Researcher: The target is a DUF4177 domain-containing protein from Desulfovibrionaceae: MDYEYKTVPAPMVLSIKTEKEAEQAIYNFGNMINREAGDGWEFHSMETITTEEAPGCFSGGKATTRHYNMLIFKREKPTSGE

The starting antibody Fv, with heavy (HC) and light (LC) chains each numbered sequentially, is: VH: QVQLKESGPGLVAPSQSLSITCTVSGFSLASYMFNWVRQPPGKGLEWLGMIYVSGNAAYNSALKSRLSISKDNSKSQVFLKMNSLHTDDTARYYCARYQDFAIRYWGQGTTLTVSS VL: DIQMTQSPASLSASVGETVTITCRASGNILNQVAWYQQKQGKSPQLLVYYASNLADGVPSRFSGSGSGTQYSLKINSLQPEDFGSYYCQHNLLDPSTFGGGTKLEIK

The predicted pose of the binder on its target:
Amino acid sequence: MDYEYKTVPAPMVLSIKTEKEAEQAIYNFGNMINREAGDGWEFHSMETITTEEAPGCFSGGKATTRHYNMLIFKREKPTSGE
Amino acid sequence: QVQLKESGPGLVAPSQSLSITCTVSGFSLASYMFNWVRQPPGKGLEWLGMIYVSGNAAYNSALKSRLSISKDNSKSQVFLKMNSLHTDDTARYYCARYQDFAIRYWGQGTTLTVSS
Amino acid sequence: DIQMTQSPASLSASVGETVTITCRASGNILNQVAWYQQKQGKSPQLLVYYASNLADGVPSRFSGSGSGTQYSLKINSLQPEDFGSYYCQHNLLDPSTFGGGTKLEIK
């Protein structure tokens, strides 16, 4: 069995003002998983990924660091002609 | 071959209800999720909603109170229902299969005219 | 809800020119934007998904780019078959929304 993975970036922070907005935001976050779960894809895990961008003149010579949530999905590779 | 075909009533009076059926073939309906999209004459695309693999649905916020999306996996059919029609609901209605970050397959669409 | 503001609404160009169409999202959509082409009287067709990936069979003169809230579709060396309407769509969260469209006409 050969497996393949896909990654789907997700928000690190959900900006809300009320408890009702929090419930809706969490529901909508869950639907990101459901949206990408078709075609045999199964949700595997969520991981935080950090990127570091090399320094440039705009950044004053300092590296830029960003954090992303990544939704990781797994499926068996589609078989060719089998 | 992946095929999607919408069929609907064509002409409906205001205040009545719309029911459009999308019949699919060439794949298992149960494995994919679907979008409904409409396009008024001479205007842009408007997302109406979608139905997930599970059968749960999500809707355009402005139209949510009038829309219902459902499916029957055994018949290979997806359904769009819309109540309380207005003349502004005149449009071409598309059924579309979503996969891997985008709508990948579109039906040819069916035209609804809402007129007295 | 995240809104997509697409510009320009219409664009006239000659065969061989390069054009750029832009979409701005009202919030970060994490590259989850698709671009569609619709020729007169036809259903839309996918051009680009996940901001920059070309769909199968799409000529390499099409390219997508962007990040965060700003995304673009570029068409190099326009061909006669490229005239029609173009739409962006975000697929990050429900509800999904389309941009208002860009009608690309021959000059």

Modeller: Every structure and outcome here is a prediction, and none comes from measurement.

Researcher: Suppose HC Y32W and HC Y98M are introduced. What happens to binding?

Modeller: It is predicted to weaken. In the parent, HC Tyr32 hydrogen-bonds to target Asp39, while HC Tyr98 rests against target Arg35 and hydrogen-bonds to Glu36. Both hydroxyls disappear, which may explain it, but the mutant has no reliable pose to check.

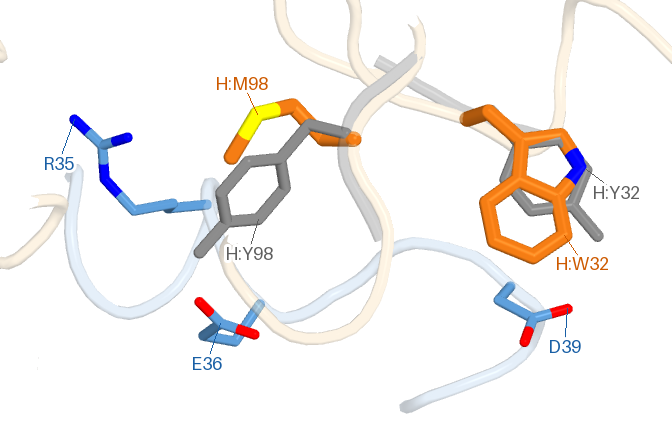
HC Y98M and HC Y32W are overlaid on the parent's pose, with old side chains gray, new ones orange, and target Arg35, Glu36 and Asp39 blue. Only one of the repeated predictions is pictured each time, with dashes for its possible hydrogen bonds; the description keeps to bonds found in a majority of the models.

Researcher: Would HC Y52F with LC Q32N be a step backward?

Modeller: Yes, predicted binding worsens. HC Tyr52 lies against target Asn31, Asn34 and Arg35, and LC Gln32 hydrogen-bonds to the backbone of target Pro9. Phenylalanine lacks the hydroxyl and asparagine may fall short of that backbone, though their placement is uncertain.

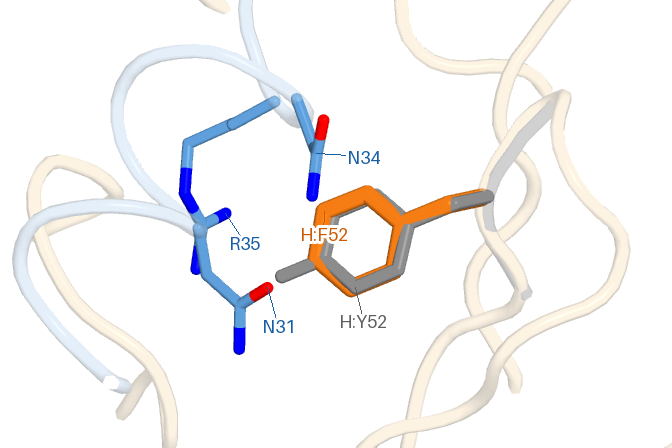
HC Y52F is overlaid on the parent's pose beside target Asn31, Asn34 and Arg35.

Researcher: Is HC Y98L with LC Y50A expected to increase affinity?

Modeller: No, a decrease is expected. Leucine cannot make the hydrogen bond from HC Tyr98 to target Glu36, and alanine removes the ring that LC Tyr50 sets against target Pro9. Either loss could matter, and no dependable pose emerges.

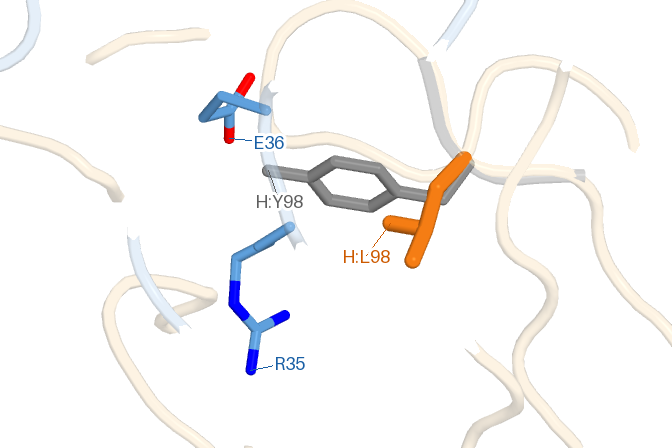
HC Y98L is overlaid on the parent's pose beside target Arg35 and Glu36.

Researcher: Would HC Y32F with HC A58S be a stronger or weaker candidate?

Modeller: Stronger, by prediction, and it becomes the parent. HC Phe32 still leans on target Asp39 without the hydrogen bond, and HC Ser58 grazes target Asn31, where alanine has no steady contact. HC Met33 also shifts from target Arg35 to Gly38. These contacts do not clearly explain the gain.

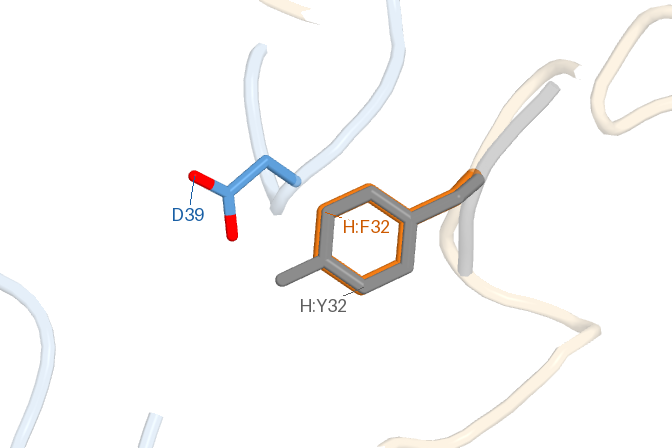
HC Y32F is shown beside target Asp39.

Researcher: I only have budget for mutants that improve binding. Does HC Y52F with LC L30M qualify?

Modeller: It doesn't; computed binding falls sharply, and the pose is unresolved. LC Leu30 covers target Pro9, Ala10 and Pro11, a nonpolar patch that may prefer branched leucine to flexible methionine. HC Tyr52 also loses its hydroxyl again, so the blame cannot be assigned.

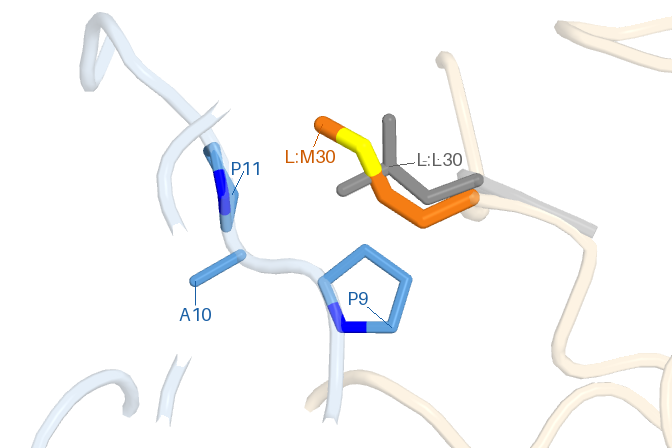
LC L30M is overlaid on the parent's pose beside target Pro9, Ala10 and Pro11.

Researcher: Does the mutant with LC N91G and LC S96H lose affinity?

Modeller: Yes, a large loss is predicted. LC Asn91 hydrogen-bonds to target Arg35, which LC Ser96 just brushes. Glycine may loosen the loop and histidine may crowd the arginine, but there is no trustworthy pose to confirm either.

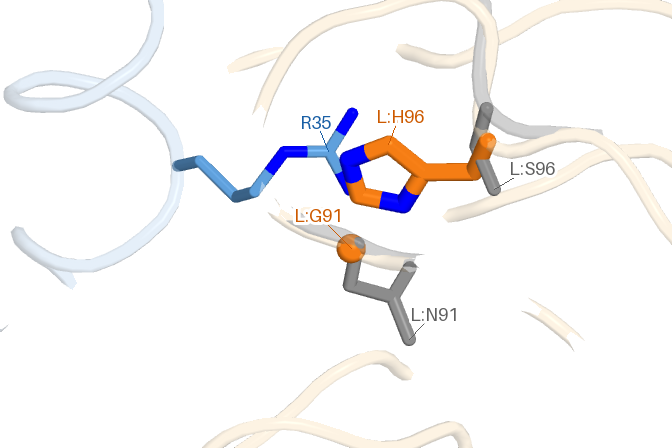
LC N91G and LC S96H are overlaid on the parent's pose beside target Arg35.

Researcher: Suppose HC F32H and HC V53Y go in. What happens?

Modeller: Modelled binding weakens. HC Val53 only skims target Ala37 and Gly38, whereas tyrosine packs against the first and hydrogen-bonds to the backbone of the second. But HC His32 loses phenylalanine's contact with target Asp39, and HC Ser31 loses its backbone bond there. The hold on Asp39 may be worth more than the new contacts.

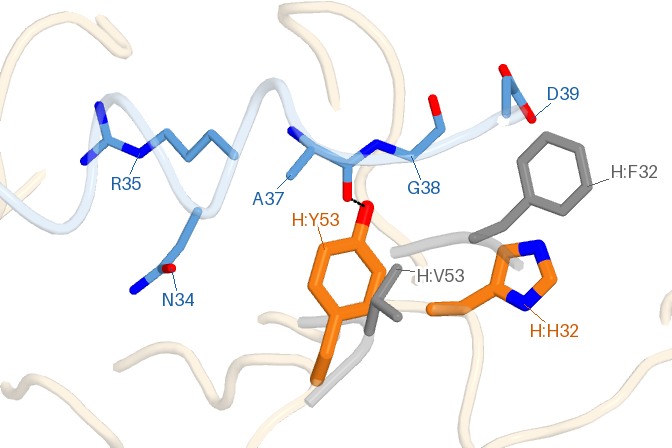
HC V53Y and HC F32H are shown with target Ala37, Gly38 and Asp39.

Researcher: Would HC Y52R with LC L92M be a step backward?

Modeller: Yes, predicted binding worsens greatly, with no settled pose. Replacing HC Tyr52 with arginine puts a positive charge near target Arg35, plausibly causing repulsion. Methionine may also disturb the contact between LC Leu92 and target Pro11.

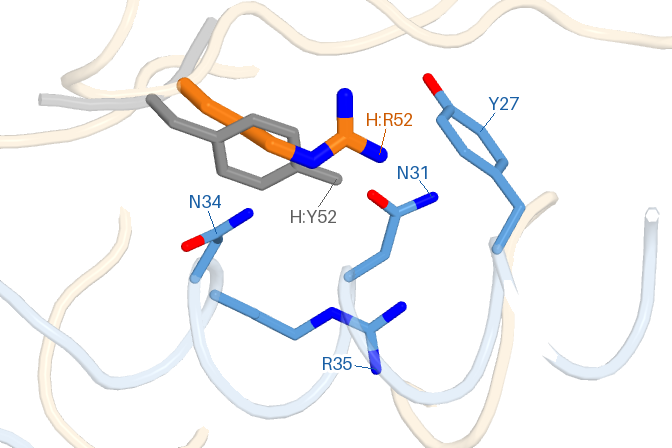
HC Y52R is shown with target Tyr27, Asn31, Asn34 and Arg35.

Researcher: Is HC D100E with LC L93I expected to increase affinity?

Modeller: No, little change is expected, so the parent stays. HC Asp100 forms a salt bridge with target Lys6 but sits near the like-charged Glu36. Glutamate trades both for a hydrogen bond to target Trp41, perhaps an even exchange. LC Ile93 meets target Asn28 and Met32 as leucine does.

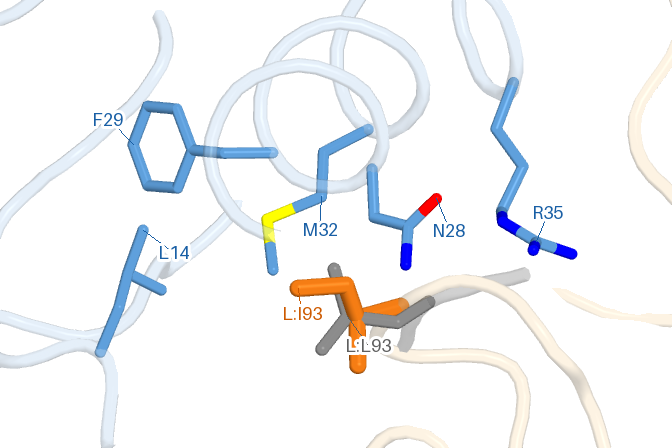
LC L93I is shown with target residues including Asn28 and Met32.

Researcher: Would HC S31L with HC F32Y be stronger or weaker?

Modeller: Weaker, the prediction suggests, and its pose is unclear. HC Ser31 bonds to target Asp39 backbone to backbone, an arrangement that bulkier leucine might disturb. Restoring tyrosine at HC 32, also against Asp39, undoes one of the two earlier favorable-pair substitutions and could contribute.

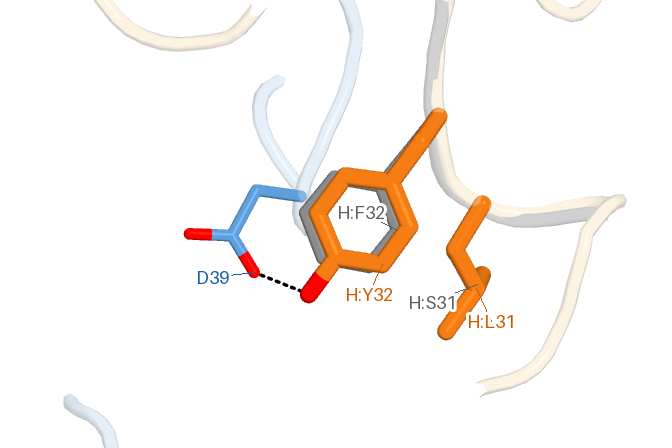
HC S31L and HC F32Y are overlaid on the parent's pose beside target Asp39.

Researcher: Does HC M33S with LC L92Y qualify for my budget?

Modeller: It qualifies; predicted binding rises greatly, and this becomes the parent. LC Tyr92 keeps leucine's contact with target Pro11, adds Met32, and hydrogen-bonds through its backbone to Arg35. Its broad ring plausibly bridges the two nonpolar side chains. HC Ser33 gives up methionine's contact with target Gly38 and lightly touches Asn34 and Arg35, perhaps making room. Elsewhere, HC Lys64 and HC Asp100 gain hydrogen bonds to target Gln24 and Trp41, respectively. Neither substitution can be credited alone.

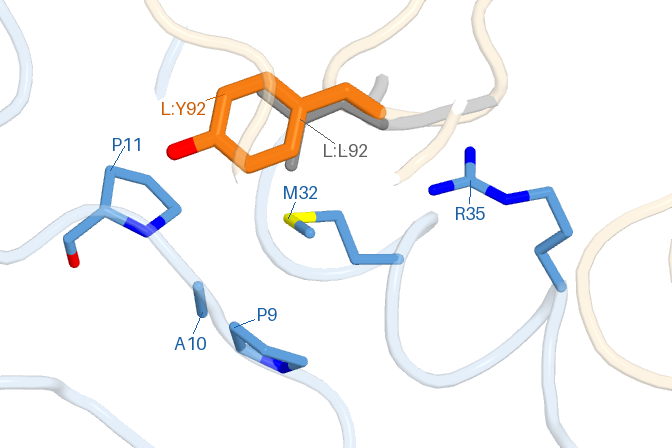
LC L92Y is shown with target Pro11, Met32 and Arg35.

Researcher: Does the mutant with HC Y98W and LC Y92I lose affinity?

Modeller: Yes, computed affinity drops. HC Trp98 keeps tyrosine's contact with target Arg35 and its hydrogen bond to Glu36, but no longer packs against that glutamate. LC Ile92 retains only target Pro11, losing Met32 and the bond to Arg35. Reduced contact at either site could be responsible.

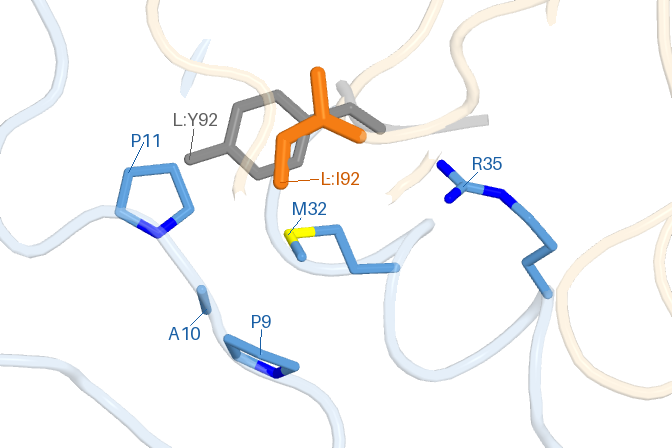
LC Y92I is shown with target Pro11, Met32 and Arg35.

Researcher: Suppose LC Q32W and LC Y92L are introduced. What happens?

Modeller: Binding is expected to weaken. LC Trp32 keeps glutamine's bond to the target Pro9 backbone and spreads over Val8, Pro9, Met32 and Glu36. However, LC Leu92 loses target Met32, HC Phe101 stops packing against target Glu36, and LC Leu30 slips from target Pro9 to Pro11. Tryptophan may simply displace its neighbors.

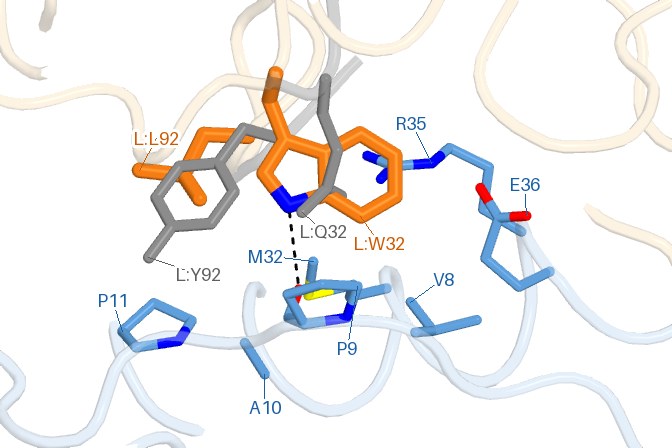
LC Q32W and LC Y92L are shown with target Val8, Pro9, Pro11, Met32 and Glu36.

Researcher: Would HC N56S with HC Y98Q be a step backward?

Modeller: Yes, a large one in predicted binding. HC Gln98 still touches target Arg35 but loses both tyrosine's packing and its hydrogen bond at Glu36. HC Asn56 only grazes target Tyr27, Asn31 and Asn34, and serine keeps just the last. The missing tyrosine seems the likelier cause, though it is not isolated.

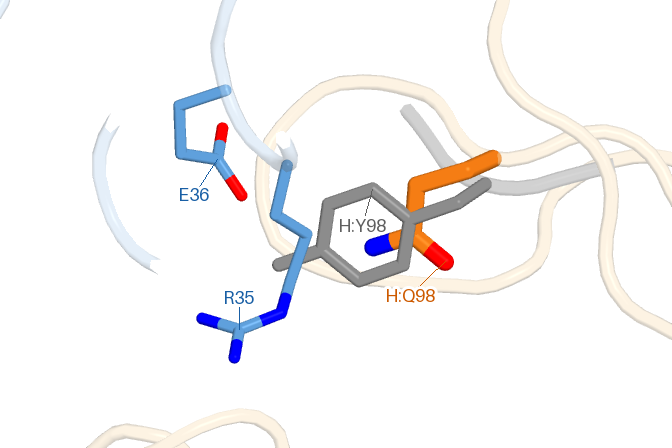
HC Y98Q is shown with target Arg35 and Glu36.

Researcher: Is HC S31D with HC Y98I expected to increase affinity?

Modeller: No, a steep decrease is expected, without a credible pose. Aspartate at HC 31 may repel target Asp39, where serine makes its backbone bond. Isoleucine offers neither the ring nor the hydroxyl that HC Tyr98 brings to target Arg35 and Glu36.

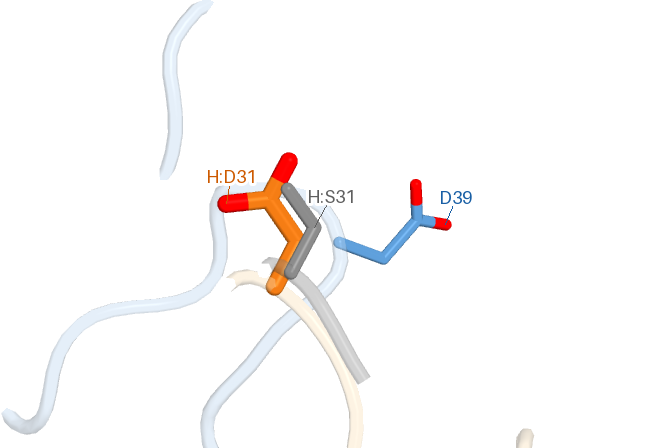
HC S31D is overlaid on the parent's pose beside target Asp39.

Researcher: Which design is best overall?

Modeller: The one carrying HC Y32F, HC M33S, HC A58S and LC L92Y. Its interface is confidently modelled, and it is predicted to bind far better than the start: VH: QVQLKESGPGLVAPSQSLSITCTVSGFSLASFSFNWVRQPPGKGLEWLGMIYVSGNASYNSALKSRLSISKDNSKSQVFLKMNSLHTDDTARYYCARYQDFAIRYWGQGTTLTVSS VL: DIQMTQSPASLSASVGETVTITCRASGNILNQVAWYQQKQGKSPQLLVYYASNLADGVPSRFSGSGSGTQYSLKINSLQPEDFGSYYCQHNYLDPSTFGGGTKLEIK

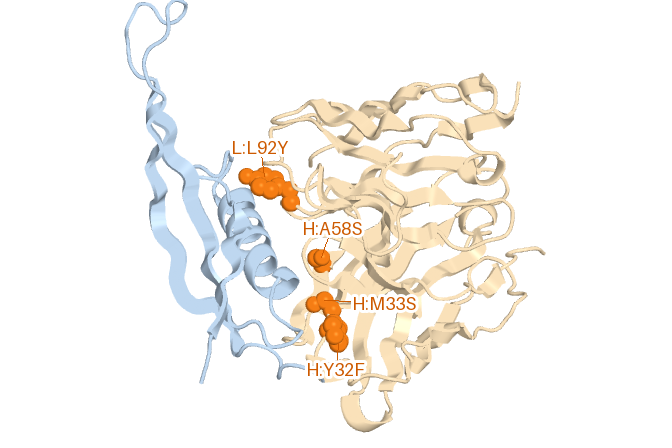
The final complex shows the target in pale blue, the binder in pale orange, and side chains that differ from the start as orange spheres.

Researcher: What does this target want from a binder?

Modeller: The predictions favor surrounding target Arg35 and Glu36, with tyrosines at HC 52 and HC 98, a backbone hydrogen bond from LC Asn91 and a salt bridge from LC Asp94. The target's nonpolar patch of Pro9 to Pro11 and Met32 suits LC Leu30, LC Tyr50 and a broad ring at LC 92, with leucine or isoleucine at LC 93. Near target Asp39, they favor HC Phe32 flanked by small, neutral serines.

They argue against replacing those two HC tyrosines, putting like charges at HC 52 or HC 31 beside target Arg35 or Asp39, and adding bulk that costs existing contacts. Since every mutant pairs two substitutions, each single-position preference remains an inference.